Editing a minibinder against a LysR substrate-binding domain

The starting design was a 65-residue minibinder with two helices and two strands, set against a LysR substrate-binding domain-containing protein from Alphaproteobacteria.

Target sequence: MTIELGFNDRYVDLLEERWDVAVRIGRLANSALVARKLVAMRVVLCAAPSYLARRGTPTRLADLGDHDCLGHTNASLAGTTSWAFGKDGTIKVPISGSMCSDNGEALVRAAIAGQGLVYGPRFIAAEALRAGQLSELELDEPPMMLGAAYAITHPTRRPAAKTRAWIDFLAEALPALGTDW

Starting binder: SRREFLARWFGADPDSDDGDAVDIIIVYDPETDTFVRTGPRRAGSAMRVFFRRVAAVLREFARQQ

Computed backbone of the complex, before any changes:
């Protein structure tokens, strides 16, 4: 079996008419869709040791106002002005900082350089955390729950054998990456 | 909010009824015997990283065949 995962605009119109599997990131809503959990995902607040040595280590949400918070932006949303904490994401904390970007890897690189705090999906920072270039921070409220990646198949059509093999392989291989999530 | 987090990092529509999740559609292409991803061109940066890791895992698996 040959499996290649690519990003190709040529297939966009085909997919509007049918689909074999969807990958859902987030929380699994109550629905008739058949779902297989691939890997759990976490949100993390982190910063470089050099930044913490210079600016101190925050321990409470209220401390974030005294820190350089590197915000994620999006073309349809302005730069980030608050971060959401608490498992349901209901605790909004105002933030400000020297930089924002729509590229999470760029935010992680800036954080490694000691520029500020980054708050986002843990897997974006996993290598830096493993290498000790960033330290995970815990405040007086937990990070928002991100949920998981799920493979979703159509409720009334059984997936083809190749699709099932693809799902089964990913459900085994992705969690085996361990602390990368 | 969770909606804003998913919209920023993953490209979710912040105004959708299911703003707690974002989906990427996969179709099997029999001509190349491959699974191909499609979705909005504005997929968030975290979604792109996620699928890059998925691709790396799949390439390693195929090499062992």
């Amino acid at each position: 079996m040959t499996i290649e995962l690519g990003f190709n605009d040529r297939y966009v119109d085909l997919l509007e008419e049918r689909w074999d599997v969807a990958v859902r990131i987030g929380r699994l809503a109550n629905s008739a869709l058949v779902a297989r959990k691939l890997v759990a995902m976490r949100v993390v607040l982190c910063a470089a040791p050099s930044y913490l040595a210079r600016r101190g280590t925050p321990t409470r949400l209220a401390d974030l106002g005294d820190h350089d918070c590197l915000g994620h932006t999006n073309a349809s949303l302005a730069g980030t002005t608050s971060w959401a904490f608490g498992k349901d994401g209901t605790i909004k904390v105002p933030i400000s900082g020297s930089m924002c970007s729509d590229n999470g890897e760029a935010l992680v690189r800036a954080a490694i350089a000691g520029q500020g705090l980054v708050y986002g999906p843990r897997f974006i920072a996993a290598e830096a955390l493993r290498a000790g270039q960033l330290s995970e921070l815990e405040l007086d409220e937990p990070p928002m729950m991100l949920g998981a990646a799920y493979a979703i198949t159509h409720p009334t059509r059984r997936p083809a054998a190749k699709t099932r093999a693809w799902i089964d392989f990913l459900a085994e291989a992705l969690p085996a990456l361990g602390t990368d999530w | 909010s969770r909606r804003e987090f998913l919209a920023r990092w993953f490209g979710a529509d912040p105004d959708s009824d299911d703003g707690d999740a974002v989906d990427i559609i996969i179709v099997y292409d029999p001509e190349t015997d491959t699974f191909v991803r499609t979705g909005p061109r504005r997929a968030g940066s975290a979604m792109r990283v996620f699928f890059r890791r998925v691709a790396a895992v799949l390439r390693e698996f195929a090499r062992q065949q």

The binder's first strand paired, backbone to backbone, with the target strand running from Asp20 to Ile25. Its first helix gathered aromatic side chains around target Pro121, its second strand lay by the target's N-terminus, and its second helix reached from target Phe123 to Phe169. All structures and binding effects described here, however plausible, were computed rather than measured. Each candidate was compared with the baseline, the best design up to that point.

The first candidate, D23F, was predicted to diminish binding sharply. Binder Asp23, in the first strand, had formed a salt bridge with target Arg24. Phenylalanine cannot supply that negative charge, a likely reason for the loss, although the candidate could not be placed reliably on the target.

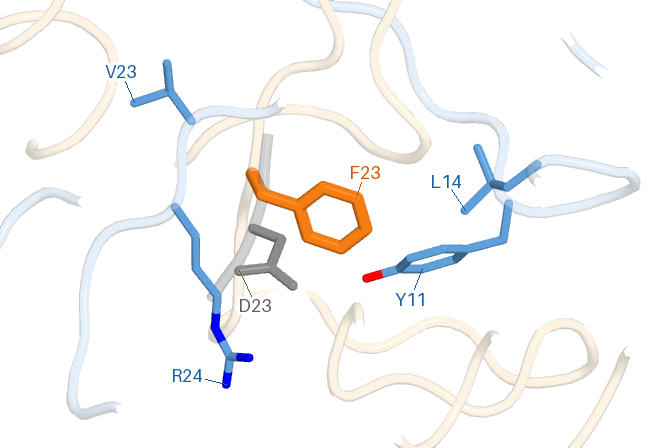
D23F is shown near target Tyr11, Val23 and Arg24, with the old side chain gray, the new one orange and target residues blue. These views use one predicted model apiece and draw its polar contacts as dashes; the text goes by what most predictions agree on, which may be fewer bonds.

R41G left the ranking essentially unchanged. Binder Arg41, in a loop, had made a salt bridge with target Asp9, which glycine only grazed. This charge pair appeared dispensable, but removing it offered no advantage, and the baseline stood.

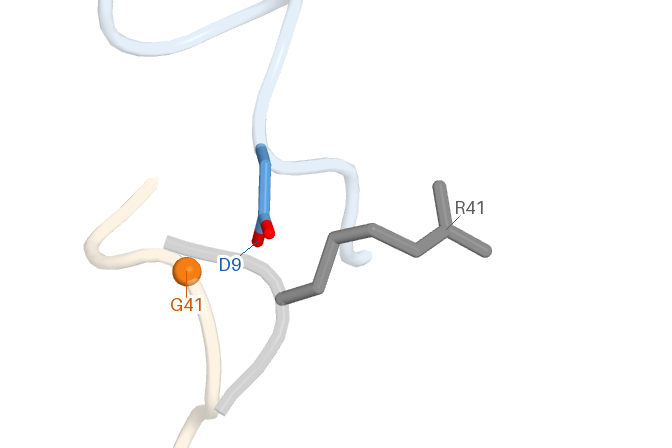
R41G is shown beside target Asp9.

With R8V, the design was expected to be a much weaker binder. From the first helix, Arg8 had hydrogen-bonded to target Thr80 and the backbone of His72 and Ala78. Valine is short, nonpolar and less suited to helices, any of which might matter, but no trustworthy pose emerged to tell.

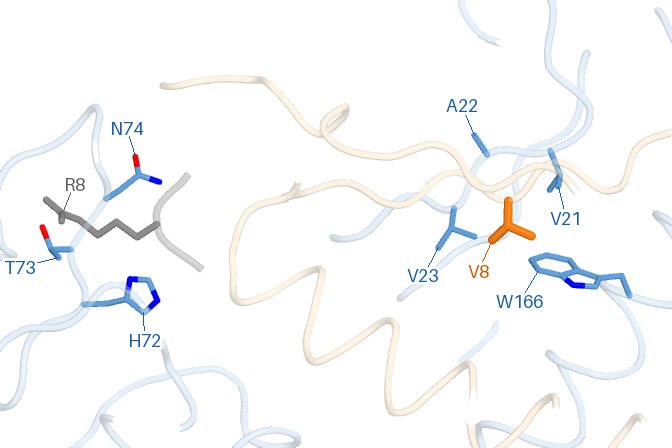
R8V is laid onto the earlier design's pose, with target His72, Thr73 and Asn74 among the residues drawn.

R41K ranked about level with the baseline and was not kept. Lysine preserved the loop's positive charge but rested against target Tyr11 instead of pairing with Asp9, again suggesting that this salt bridge contributed little.

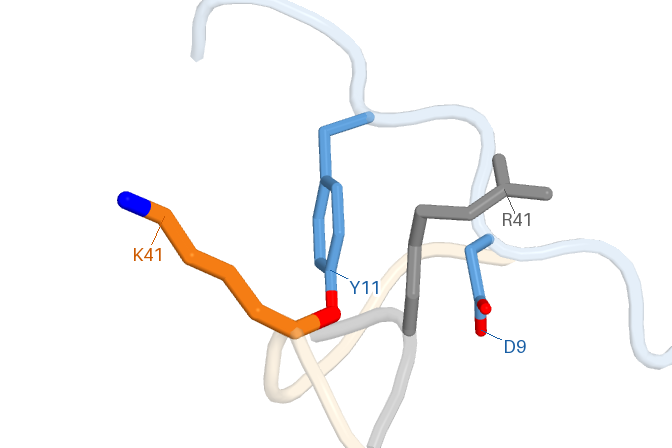
R41K is shown with target Asp9 and Tyr11.

A21T+V27I made no appreciable difference to predicted binding. In the binder's first strand, Thr21 lay against target Arg24 as alanine had, and Ile27, like valine, only skimmed target Arg18, Trp19 and Asp20. The extra bulk found little new to hold, and neither edit was retained.

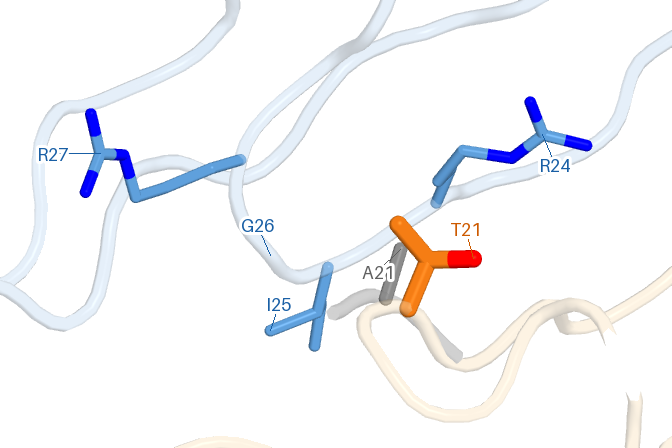
A21T is shown alongside target Arg24 through Arg27.

I25L was predicted to boost binding greatly. Binder Ile25, in the first strand, had contacted target Trp19; leucine kept that contact and also reached Ala22. The two side chains are isomers, so moving the branch farther from the backbone probably improved the fit. Elsewhere, binder Arg41 settled against target Tyr11 and binder Arg53 against target Phe123. This candidate became the baseline.

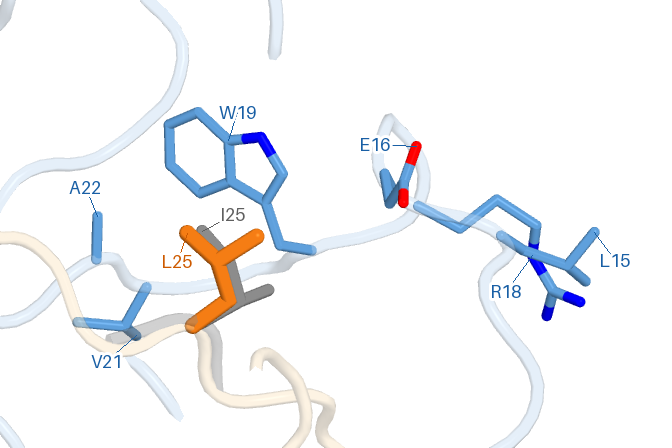
I25L is shown among target Leu15, Glu16, Trp19 and Ala22.

R41K+L58R ranked lower and was dropped. Binder Leu58, in the second helix, had nestled among target Ile3, Trp166 and Leu170, whereas arginine retained only Trp166. In the binder's loop, Lys41 had no lasting partner. Since R41K had been neutral earlier, a charge in a hydrophobic patch seemed the likelier cause, though L58R was not tested alone.

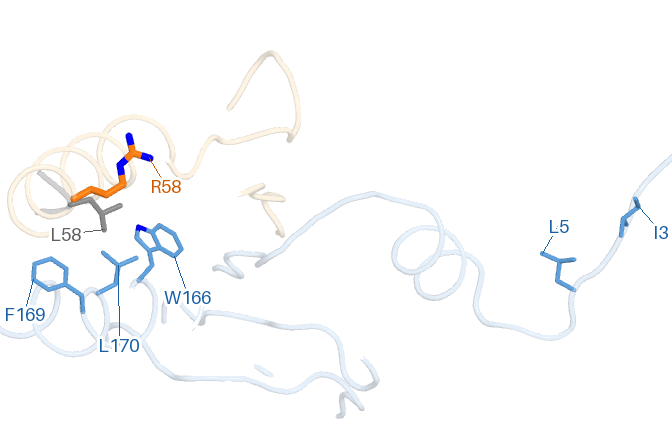
L58R is shown with target Ile3, Trp166 and Leu170.

R2L was expected neither to help nor to hurt. Binder Arg2, in the first helix, had sat near the like charge of target Arg27. Leucine removed that repulsion and added contact with target Leu146, but gave up hydrogen bonds to the backbone of target Lys87 and Met145. These effects may have cancelled, and arginine stayed.

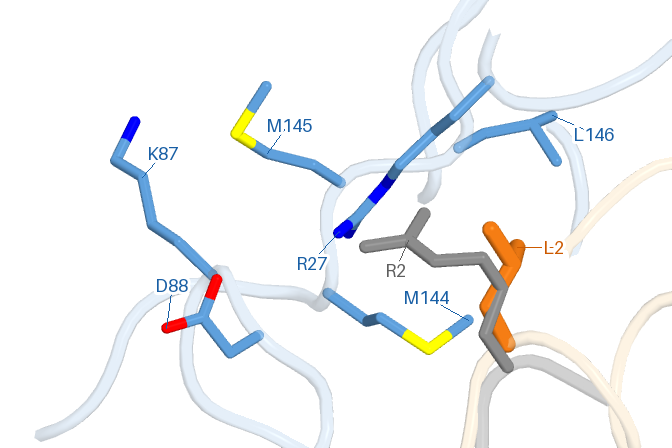
R2L is shown near target Arg27, Lys87, Met144 and Leu146.

The candidate carrying V27H+Y28F was expected to be a weaker binder. In the first strand, His27 gained contact with target Leu15 and Arg18 and a hydrogen bond to Asp20, while binder Phe28 kept tyrosine's contacts with target Asp20 and Lys162. These local contacts did not explain the decline, although others were lost farther away, including that of binder Arg8 against target His72. Both edits were discarded.

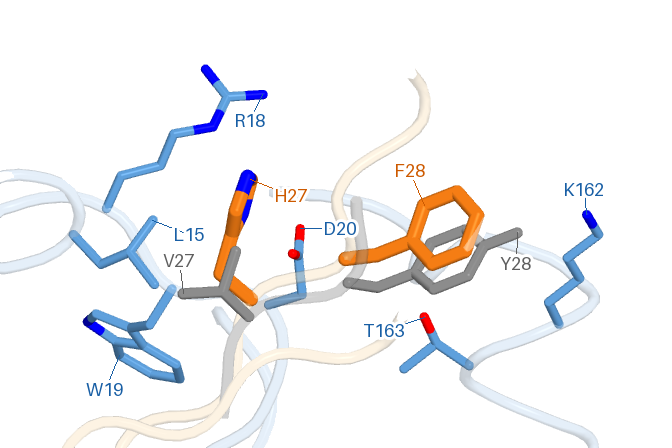
V27H+Y28F is shown with target Leu15, Arg18, Asp20 and Lys162.

R37L+F51Y ranked higher. In the binder's second strand, Leu37 stayed against target Leu5 and lost arginine's contact with Phe7, while its backbone pairing extended from target Glu4 to Gly6. In the second helix, Tyr51 remained against target Leu5 and Phe7, left Val23, and hydrogen-bonded to the Gly6 backbone. Satisfying backbone polar groups beside a hydrophobic patch may have helped, but neither edit could be credited alone. Both joined I25L in the baseline.

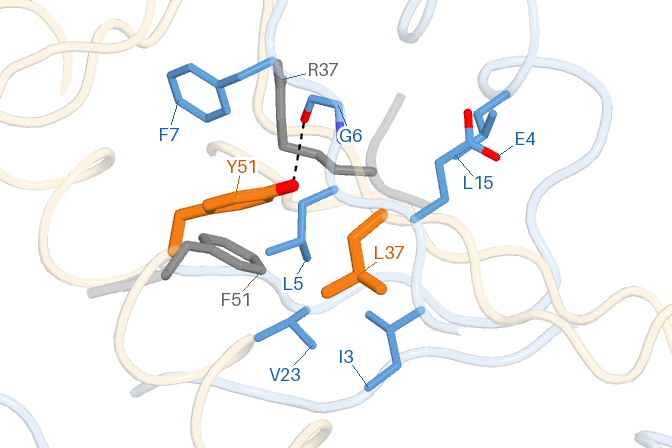
R37L+F51Y is shown along target Glu4, Leu5, Gly6 and Phe7.

Predicted binding held steady with V36T, which was not adopted. Binder Val36, in the second strand, had touched target Glu4, Tyr11 and Leu15. Threonine, similar in shape but polar, hydrogen-bonded to Glu4 and let go of the others, apparently an even trade.

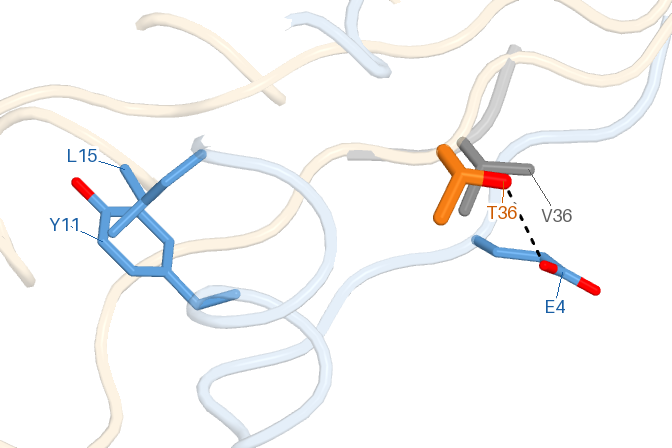
V36T is shown with target Glu4, Tyr11 and Leu15.

D33A was expected to hurt binding. Binder Asp33, in the second strand, had formed a salt bridge with target Lys162 and a hydrogen bond to the Met1 backbone. Alanine kept only the backbone pairing with target Thr2, suggesting that the carboxylate helped secure this strand. Aspartate was retained.

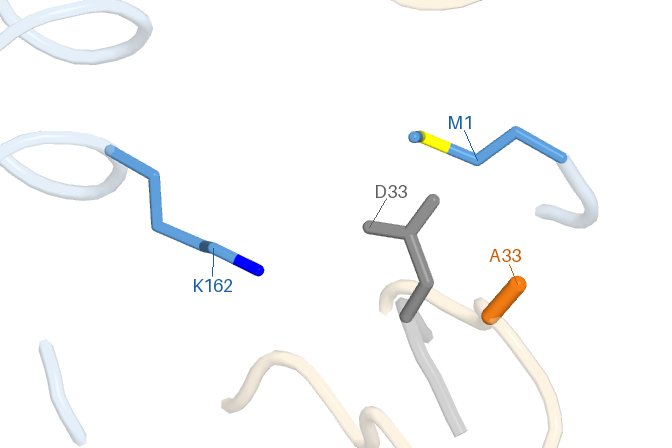
D33A is shown with target Met1 and Lys162.

R8Q+V57L ranked alongside the baseline without replacing it. Binder Gln8 lost arginine's contacts with target Thr80 but made a backbone hydrogen bond to Asn74. In the second helix, Leu57 gained target Trp166 and Leu174 while losing Leu170. Glutamine, polar and comfortable in a helix, may have suited position 8 better than valine had, or the second edit may have offset a loss.

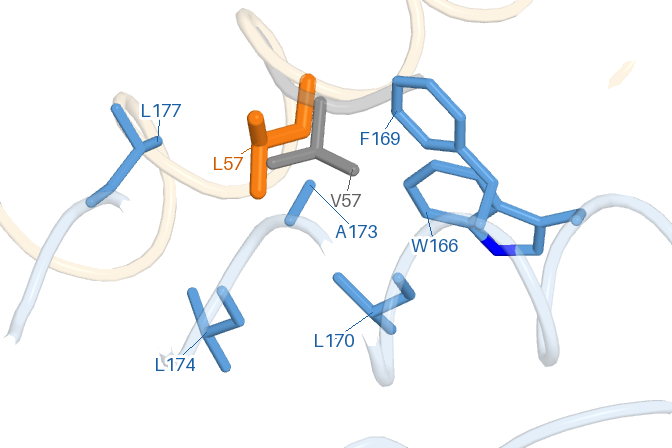
V57L is shown among target Trp166, Phe169, Leu170, Ala173 and Leu174.

Y28H+R48K was predicted to diminish binding and was set aside. The binder's smaller His28 kept contact with target Asp20 and Lys162 but not Ala160. In the second helix, Arg48 had lain against target Phe7, whereas lysine found no stable contact. Either loss of packing could have contributed.

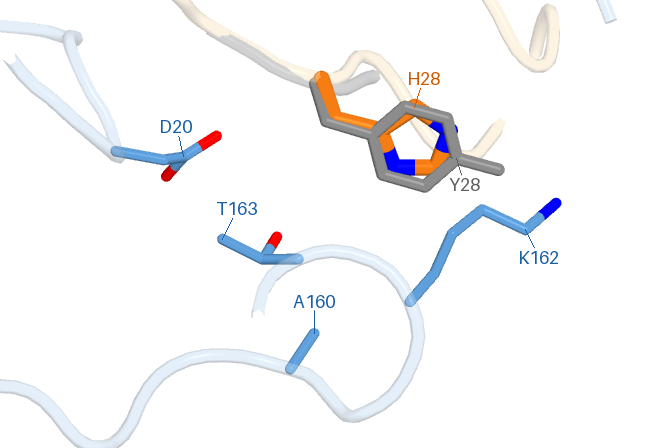
Y28H is shown near target Asp20, Ala160 and Lys162.

R48Y ranked far lower and was rejected. Tyrosine lay against target Phe7 just as arginine had, so that contact did not account for the drop. Nearby, binder Tyr51 lost its hydrogen bond to target Gly6, raising the possibility that the new ring disturbed its neighbors.

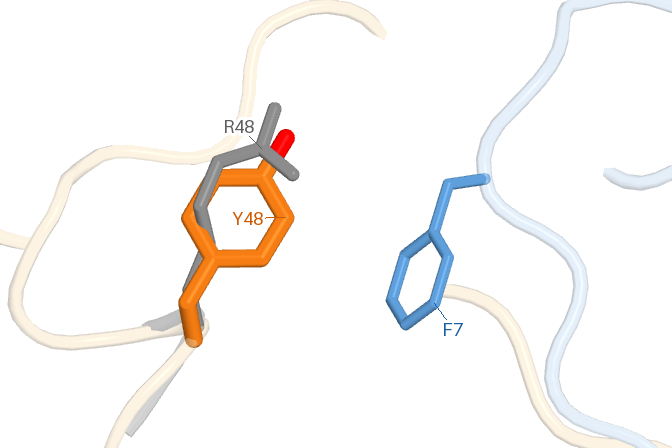
R48Y is shown beside target Phe7.

The best design overall carried I25L+R37L+F51Y. It was expected to be a much stronger binder than the start, and its interface was modelled with confidence.

Final binder: SRREFLARWFGADPDSDDGDAVDILIVYDPETDTFVLTGPRRAGSAMRVFYRRVAAVLREFARQQ

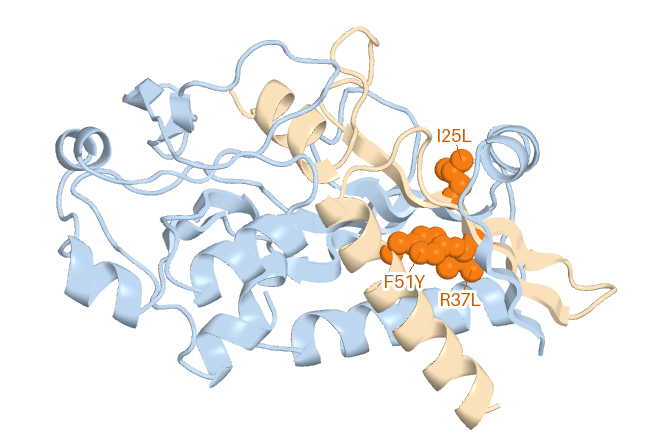
The final complex is shown with the target pale blue, the binder pale orange and the side chains changed by I25L+R37L+F51Y as orange spheres.

Taken together, the predictions favored a binder that paired its backbone with the target along both Asp20 to Ile25 and Thr2 to Gly6, with hydrophobic side chains fitted alongside. The clearest preference was for leucine over isoleucine at binder position 25, by target Leu15 and Trp19. Binder Leu37 and Tyr51 were favored as a pair, combining packing against target Leu5 with hydrogen bonds to Gly6. Binder Phe5, Trp9, Phe10, Phe35, Phe50 and Phe61 supplied broad aromatic packing, though no edit tested them.

The predictions also favored keeping acidic side chains at binder positions 23 and 33, opposite target Arg24 and Lys162, and a long polar one at position 8. Arg48 was best left in place, as were binder Tyr28 and Leu58, though those two were changed only alongside other edits. Binder positions 2, 21, 36 and 41 tolerated the replacements tried. The changes to avoid were nonpolar replacements for the two aspartates, valine at position 8, tyrosine at position 48 and, probably, a charge at position 58 facing the hydrophobic patch around target Trp166.